A tryptophan on a strand stands out at this site on a PH domain-containing protein, the target here for an antibody Fv. Every structure and binding outcome below is a computer prediction, and none comes from an assay.

Target: MEQQIEAKLTGTDSTIDGTLEPIAYGNFTKAYEFKSVDGTLHLIIAQEADGGWIRLTGTEPYLSSWIDELAAQVG

Starting design: VH: QVQLKESGPGLVAPSQSLSITCTVSGFDLTYDDINWVRQPPEKGLEWLGMIYPLGDTDYNSALKSRLSITKDNSKSQVFLKMNSLQTDDTARYYCAMLKTNRGRDYWGQGTLVTVSA VL: NIMMTQSPSSLAVSAGEKVTMSCKSSQSLSYSKGKKRELAWYQQKPGQSPKLLIYWASTRYSGVPDRFTGSGSGTDFTLTINSVQTEDLAVYYCHQYYSLYTFGGGTKLEIK

Folding the sequences together gives this model.
Amino acid sequence: MEQQIEAKLTGTDSTIDGTLEPIAYGNFTKAYEFKSVDGTLHLIIAQEADGGWIRLTGTEPYLSSWIDELAAQVG
Amino acid sequence: QVQLKESGPGLVAPSQSLSITCTVSGFDLTYDDINWVRQPPEKGLEWLGMIYPLGDTDYNSALKSRLSITKDNSKSQVFLKMNSLQTDDTARYYCAMLKTNRGRDYWGQGTLVTVSA
Amino acid sequence: NIMMTQSPSSLAVSAGEKVTMSCKSSQSLSYSKGKKRELAWYQQKPGQSPKLLIYWASTRYSGVPDRFTGSGSGTDFTLTINSVQTEDLAVYYCHQYYSLYTFGGGTKLEIK
């Protein structure tokens, strides 16, 4: 049973703390929603059939490296 | 077999609005984002904005007030609207799937839009 | 927004020569520890759409000849063509995908 987990992103000046929550979207086997503790950052990622990860949406500004960073924390 | 094709008006008068359609094939808009990029004649590339699989958008901050990107997933079409055109908006407008972090980029051939009185 | 500055704006070389061109970003394109560098290089030949050459600063896209090499980190990046061929006539753009997207102004390469 997949549950919400604590997660971190590497910001410019500091760590951005938040949570990852599994979500359902289309035919993706894995998709997750990240929300930062302070409510300013929101990011949804999903795993493609070949195992790669993509972004479904995200709060601006958004770092492309965060896709891989979050993917490492769910695996 | 991924293909993107832009269709636009060609010639537009100043102060009018631009509408361009990007028709895609070989992939599904519910899973991939689409970017708009323009290139004025003899000049460089300028990213305009994008639409995510879930329908949210991001825009170039310098142009945000004039841009709107929407899509119709069932028709495999993405739409760019730009208001208040001026002559310096003359450019070739591209739609592109830019999955650069995955080494997967696909560009349309672009459509030329000329803004002239 | 992250500004991208390319130099030189143009250059001309003979076939077989080595070419180096520069791209500088207004802020670092490496996230912590510097392992991932969200910088790409595009080639645009006359009359064509841009084509991806290099991503992650140094990884060649599929089918790109090994004479094209990318290097750099932080704010300073370089594209090198070790032995220029006549078909390399193009404008080369750097492109950041660290935060949204920005292209450099381009470096035009001509072959004498």
């Amino acid at each position: 049973m997949e549950q919400q987990i604590e997660a971190k992103l590497t910001g410019t000046d500091s760590t951005i703390d938040g949570t990852l929550e599994p979500i359902a979207y289309g035919n993706f086997t894995k998709a997750y929603e990240f929300k930062s503790v302070d409510g300013t950052l929101h990011l949804i990622i999903a795993q493609e059939a070949d195992g790669g990860w993509i972004r479904l949406t995200g709060t601006e500004p958004y770092l492309s490296s965060w896709i891989d960073e979050l993917a490492a924390q769910v695996g | 077999q991924v293909q993107l094709k832009e269709s636009g008006p060609g010639l537009v008068a100043p102060s009018q609005s631009l509408s361009i359609t990007c028709t895609v094939s070989g992939f599904d808009l519910t899973y991939d984002d689409i970017n708009w990029v323009r290139q004025p004649p003899e000049k460089g590339l300028e990213w305009l904005g994008m639409i995510y699989p879930l329908g949210d958008t991001d825009y170039n901050s310098a142009l945000k007030s004039r841009l709107s990107i929407t899509k119709d997933n069932s028709k495999s079409q993405v739409f760019l609207k730009m208001n208040s055109l001026q002559t310096d908006d003359t450019a070739r407008y591209y739609c592109a799937m830019l999955k650069t972090n995955r080494g997967r980029d696909y560009w349309g051939q672009g459509t030329l839009v000329t803004v002239s009185a | 927004n992250i500004m991208m500055t390319q130099s030189p704006s143009s250059l001309a070389v003979s076939a077989g020569e080595k070419v180096t061109m520069s791209c500088k970003s207004s802020q670092s394109l490496s996230y912590s520890k510097g392992k991932k560098r969200e910088l790409a290089w595009y080639q645009q030949k006359p009359g064509q759409s841009p084509k991806l050459l290099i991503y992650w600063a140094s990884t060649r896209y599929s089918g790109v000849p090994d004479r094209f090499t990318g290097s750099g980190s932080g704010t300073d990046f370089t594209l090198t063509i070790n032995s220029v061929q006549t078909e390399d006539l193009a404008v080369y753009y750097c492109h950041q995908y660290y935060s949204l997207y920005t292209f450099g102004g381009g470096t035009k390469l001509e072959i004498k």

Numbering is sequential along each chain. Binder residues are marked heavy or light, and unmarked residues are the target's.

## Round 1

Problem: What does N to R at position 101, in heavy CDR-H3, do to the starting design?

Solution: The variant is expected to be a much stronger binder and becomes the running best. The start has no reliable placement on the target. Now heavy R101 forms a salt bridge with D68, lies against I67, and hydrogen-bonds to S64 and the W53 backbone. Arginine's reach and charge probably let it tie strand and helix together.

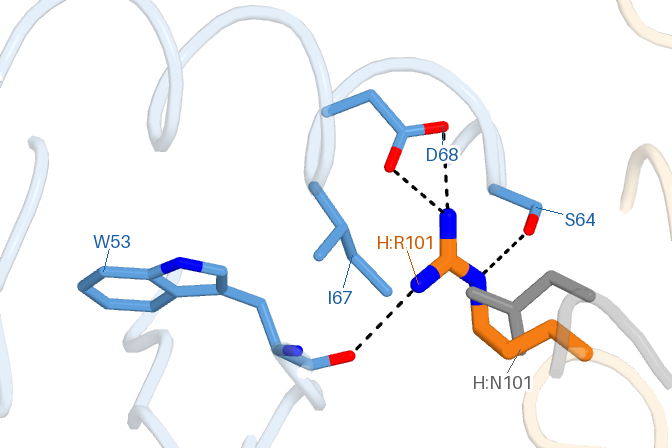
Heavy N to R at position 101, with the old side chain gray, the new one orange, and target W53, S64, I67 and D68 blue. Only one of the repeated predictions is pictured each time, with dashes for its possible hydrogen bonds; some don't hold up in repeat predictions, and the text doesn't count them.

## Round 2

Problem: How do heavy L to F at position 54 (CDR-H2) and heavy R to E at position 102 (CDR-H3) fare?

Solution: The pair is predicted to be very harmful and is dropped. Heavy L54 ordinarily touches Y25, L56 and T57, while heavy R102 pairs with E48 and D50. The variant cannot be placed confidently. Repulsion between acids is plausible, but neither swap is isolated.

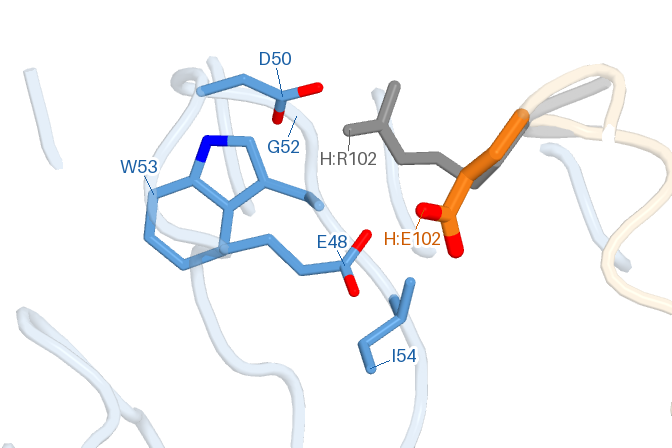
Heavy R to E at position 102, overlaid on the earlier pose near E48 and D50.

## Round 3

Problem: What follows from heavy Y to F at position 52 (CDR-H2), with light S to N at position 32 and E to H at position 38 (both CDR-L1)?

Solution: A stronger binder is expected, and all three carry forward. Lacking the hydroxyl, heavy F52 loses a hydrogen bond to R55 but extends its packing to G58 and Y62. Light H38 hydrogen-bonds to S64, which the glutamate only touched. Light position 32 makes no lasting contact either way. The credit cannot be divided.

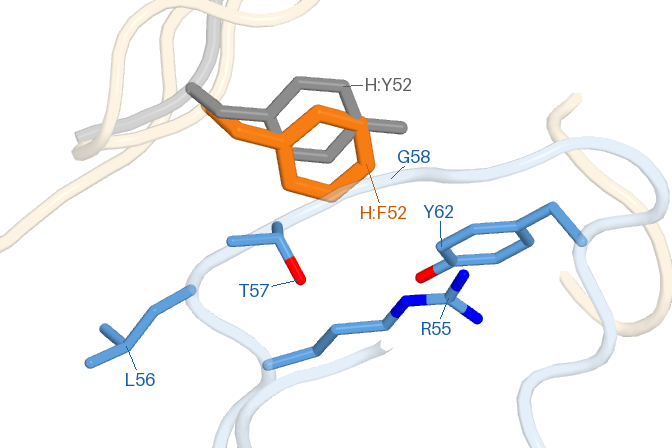
Heavy Y to F at position 52, beside R55, L56, T57, G58 and Y62.

## Round 4

Problem: What about heavy Y to H at position 31 (CDR-H1) with light Y to V at position 97 (CDR-L3)?

Solution: This is expected to be a weaker binder, so the running best stands. Heavy Y31 spans Y25 through F28 and hydrogen-bonds to N27, whereas histidine keeps only F28. Light V97 gains a backbone hydrogen bond to S64, but light K36 loses its salt bridge with D68. The losses seem to outweigh the gains.

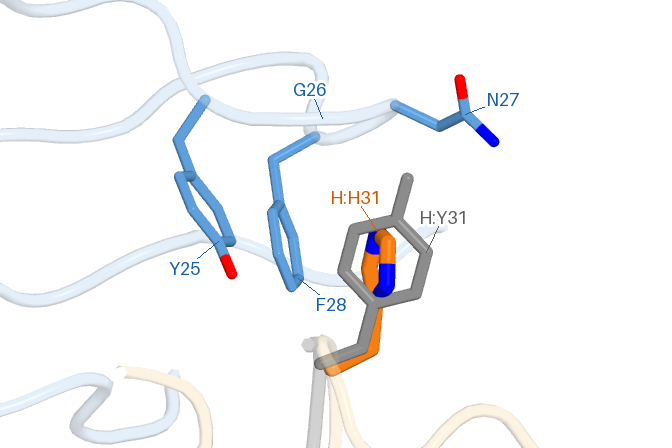
Heavy Y to H at position 31, beside Y25, G26, N27 and F28.

## Round 5

Problem: The heavy chain takes T to S at position 30 (CDR-H1), D to E at position 58 (CDR-H2) and K to Q at position 99 (CDR-H3). What happens?

Solution: The trio is predicted to be very harmful and is discarded. Heavy S30 keeps the backbone hydrogen bond to Y25, and heavy position 58 remains an acid near E60. Heavy Q99 only grazes I54, and E48 loses its salt bridges to heavy positions 99 and 104.

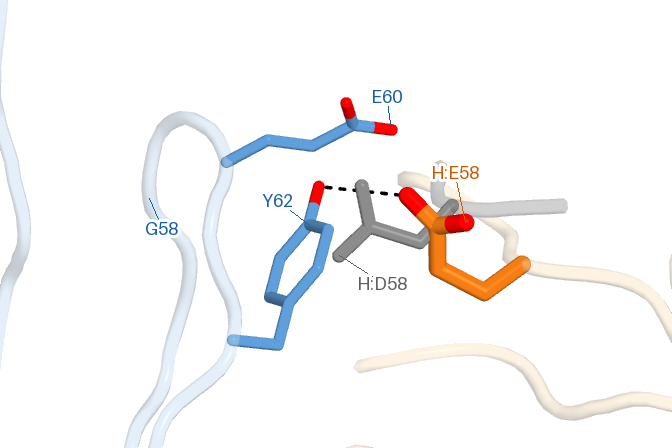
Heavy D to E at position 58, near G58, E60 and Y62.

## Round 6

Problem: What do heavy T to S at position 30 and K to Q at position 99 do by themselves?

Solution: Together they are predicted to be helpful and join the running best. Heavy S30 still bonds to Y25. Heavy Q99 trades the lysine's salt bridge with E48 for packing against I54, while heavy R104 holds on to E48. The comparison points to heavy E58 as the liability in round 5, perhaps because a longer acid sits less comfortably beside E60.

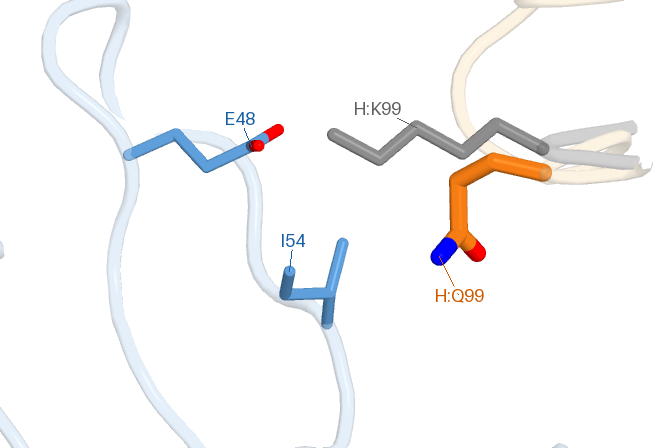
Heavy K to Q at position 99, with E48 and I54.

## Round 7

Problem: How does the design respond to heavy F to Y at position 52, L to F at position 54 and R to Q at position 101?

Solution: A much weaker binder is expected, and nothing is kept. No dependable pose remains. Glutamine cannot reproduce the salt bridge from heavy R101 to D68, and heavy F54 may crowd the loop around L56, though the causes cannot be separated.

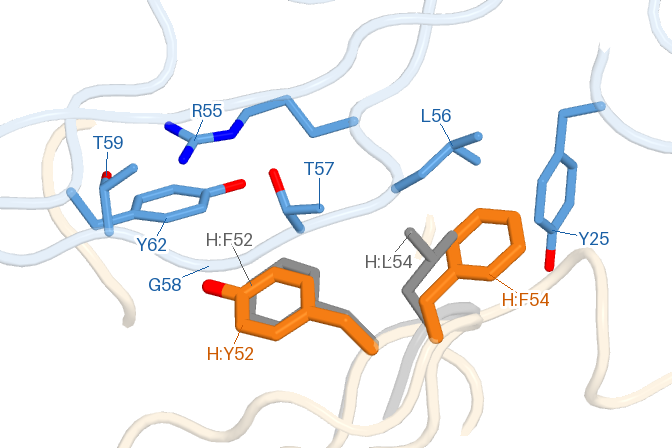
Heavy F to Y at position 52 and L to F at position 54, overlaid on the earlier pose near Y25, L56 and T57.

## Round 8

Problem: What comes of heavy D to I at position 58 plus light Y to I at position 31 (CDR-L1)?

Solution: These swaps are predicted to be very harmful and are left behind. Heavy I58 rests against E60 and Y62, where aspartate made only glancing contacts, but heavy K64 loses its salt bridge with E60. Light I31 gives up the tyrosine's packing against S65, D68 and E69. Either loss could matter.

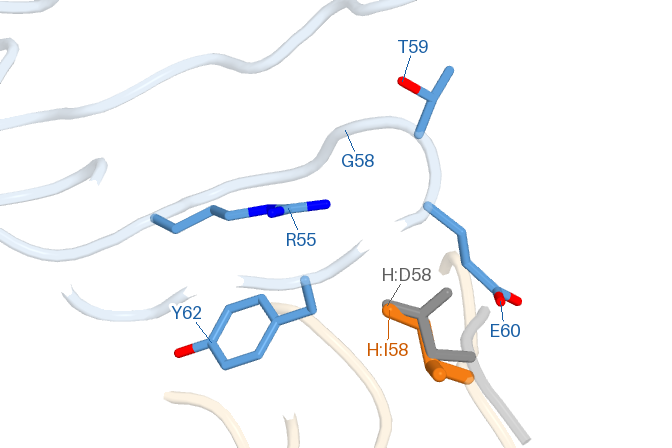
Heavy D to I at position 58, near T59, E60 and Y62.

## Round 9

Problem: What does light Y to S at position 31 do alone?

Solution: It is expected to give a much weaker binder and is not retained. Serine just brushes S65, apparently too small to cover the helix as the ring does. Losing this tyrosine may also account for round 8, leaving the effect of heavy I58 unsettled.

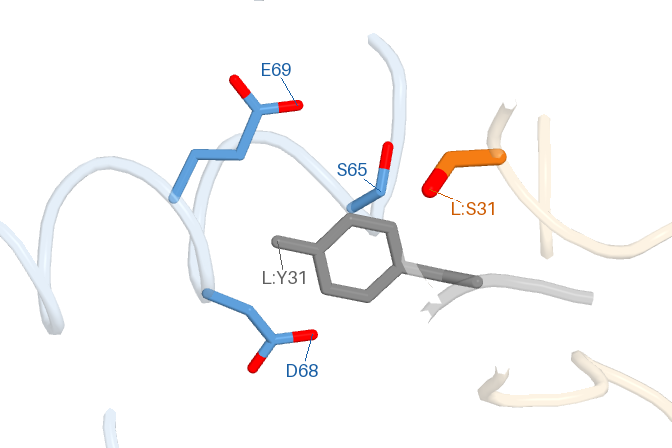
Light Y to S at position 31, beside S65, D68 and E69.

## Round 10

Problem: How does heavy R to F at position 101 turn out?

Solution: The swap is predicted to be very harmful, so arginine stays. Phenylalanine leans on I54 but forfeits the D68 salt bridge, the I67 contact and the hydrogen bonds to W53 and S64. Bulk alone seems a poor substitute for that polar network.

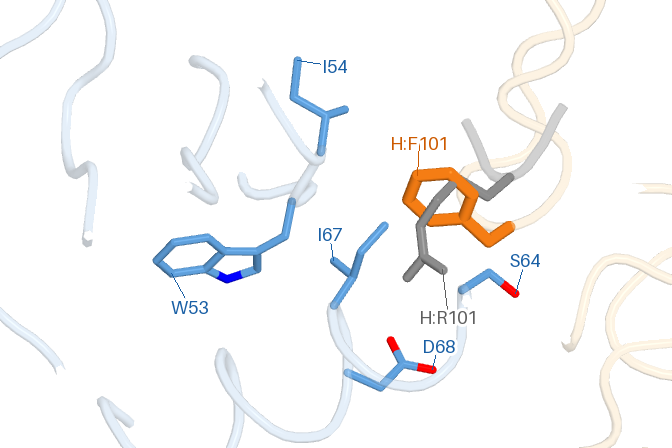
Heavy R to F at position 101, with W53, I54, S64, I67 and D68.

## Round 11

Problem: What results from heavy L to T at position 54, R to V at position 101 and R to Y at position 102?

Solution: The variant is expected to be a far weaker binder and is set aside. Its placement becomes uncertain. Removing both arginines strips charged partners from E48, D50 and D68, a likely cause, although threonine may also pack less well against L56.

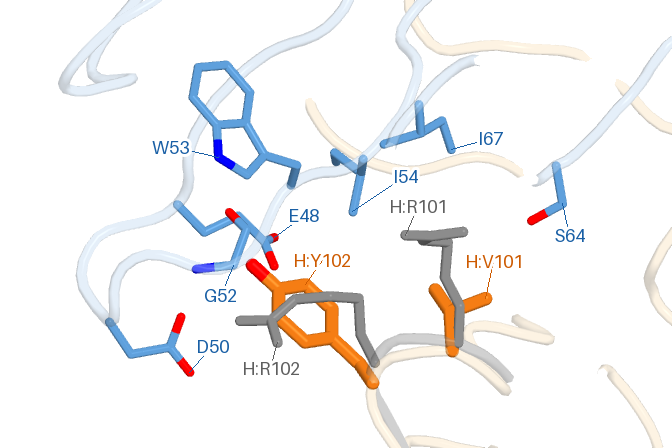
Heavy R to V at position 101 and R to Y at position 102, overlaid on the earlier pose near E48, D50, W53 and S64.

## Round 12

Problem: What is the effect of heavy D to R at position 56, in CDR-H2?

Solution: This charge reversal is predicted to be very harmful, and the running best is unchanged. Heavy D56 sits against T57 and hydrogen-bonds to the G58 backbone. With arginine, no trustworthy pose emerges. The spot probably suits a short hydrogen-bond acceptor better than a long donor.

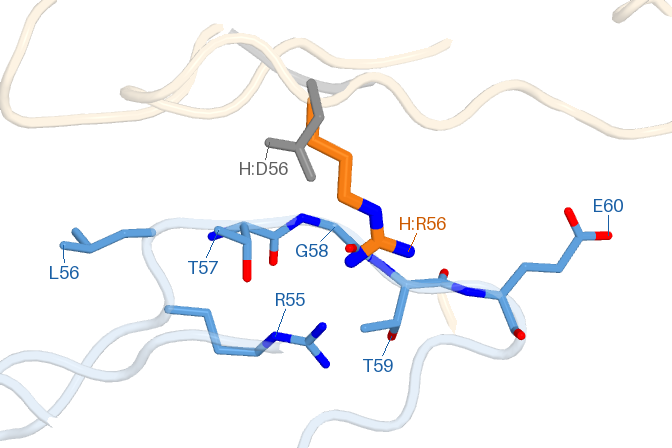
Heavy D to R at position 56, overlaid on the earlier pose near R55, T57 and G58.

## Round 13

Problem: Where does heavy Q to I at position 99 lead?

Solution: A much weaker binder is expected, so glutamine remains. Although more hydrophobic, isoleucine scarcely reaches I54, and heavy L54 loses its backbone bond with L56. Its branching near the backbone may shift the neighbouring loops.

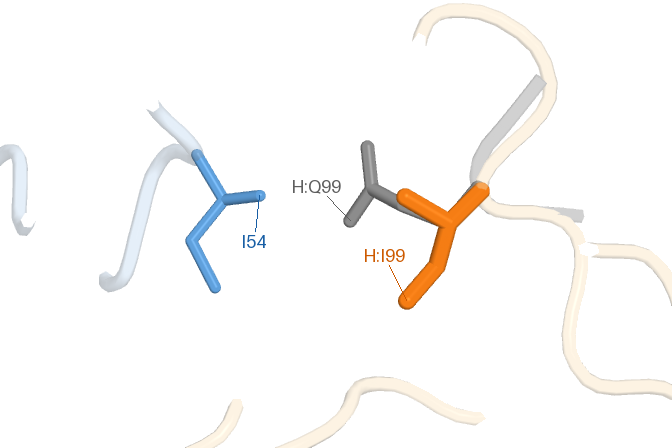
Heavy Q to I at position 99, beside I54.

## Round 14

Problem: Heavy R to W at position 102 comes with light Y to F at position 97 and L to I at position 100, both in CDR-L3. What follows?

Solution: The set is predicted to be very harmful and is dropped. Heavy W102 gains contact with W53 but surrenders the salt bridges to E48 and D50. Light F97 adds a backbone hydrogen bond to S64, while light I100 loses hold of Y62. The missing charge is a reasonable suspect, though not isolated.

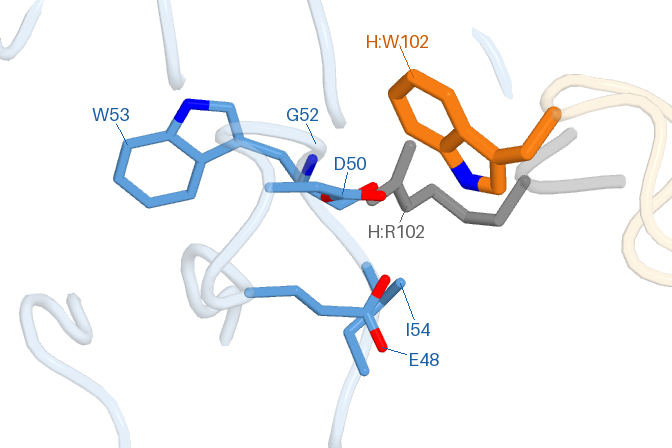
Heavy R to W at position 102, with E48, D50, G52, W53 and I54.

## Round 15

Problem: How does light S to A at position 99, in CDR-L3, fare?

Solution: It is predicted to be harmless but brings no gain, so the running best keeps serine. Alanine loses a hydrogen bond to the Y62 backbone and merely skims Y62 and L63, which suggests that the bond contributes little.

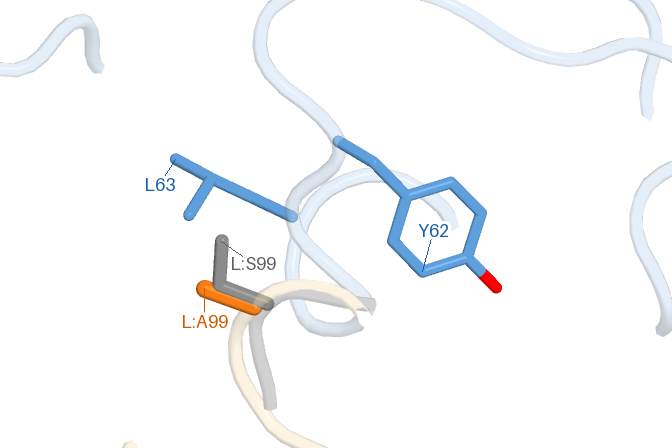
Light S to A at position 99, beside Y62 and L63.

## What the predictions favor

The overall best combines the swaps of rounds 1, 3 and 6 and is expected to be a much stronger binder than the start.

Final design: VH: QVQLKESGPGLVAPSQSLSITCTVSGFDLSYDDINWVRQPPEKGLEWLGMIFPLGDTDYNSALKSRLSITKDNSKSQVFLKMNSLQTDDTARYYCAMLQTRRGRDYWGQGTLVTVSA VL: NIMMTQSPSSLAVSAGEKVTMSCKSSQSLSYNKGKKRHLAWYQQKPGQSPKLLIYWASTRYSGVPDRFTGSGSGTDFTLTINSVQTEDLAVYYCHQYYSLYTFGGGTKLEIK

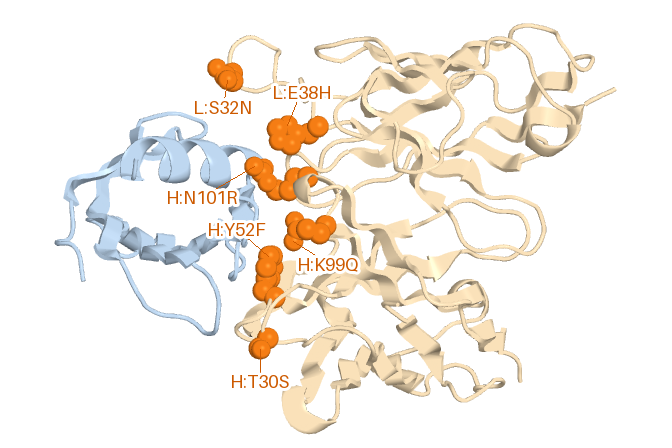
The final complex, with the target pale blue, the binder pale orange and side chains that differ from the start as orange spheres.

The predictions favor positive charges facing the target's acids. The clearest case is arginine at heavy 101, which links W53 and S64 to D68. Heavy R102 pairs with E48 and D50, and every variant lacking it fares far worse, though always alongside other swaps. Heavy R104, heavy K64 and light K36 add modelled salt bridges.

Single swaps also support tyrosine at light 31 against the helix, aspartate at heavy 56 by the G58 backbone, and glutamine over isoleucine at heavy 99. Grouped swaps suggest, less firmly, tyrosine at heavy 31 along the N27 loop, with phenylalanine at heavy 52 and leucine at heavy 54 around L56. Light 99 accepts serine or alanine.

The changes to avoid are trading salt-bridging arginines for hydrophobic bulk, reversing interface charges, shrinking the tyrosine at position 31 of either chain, and lengthening the acid at heavy 58 beside E60.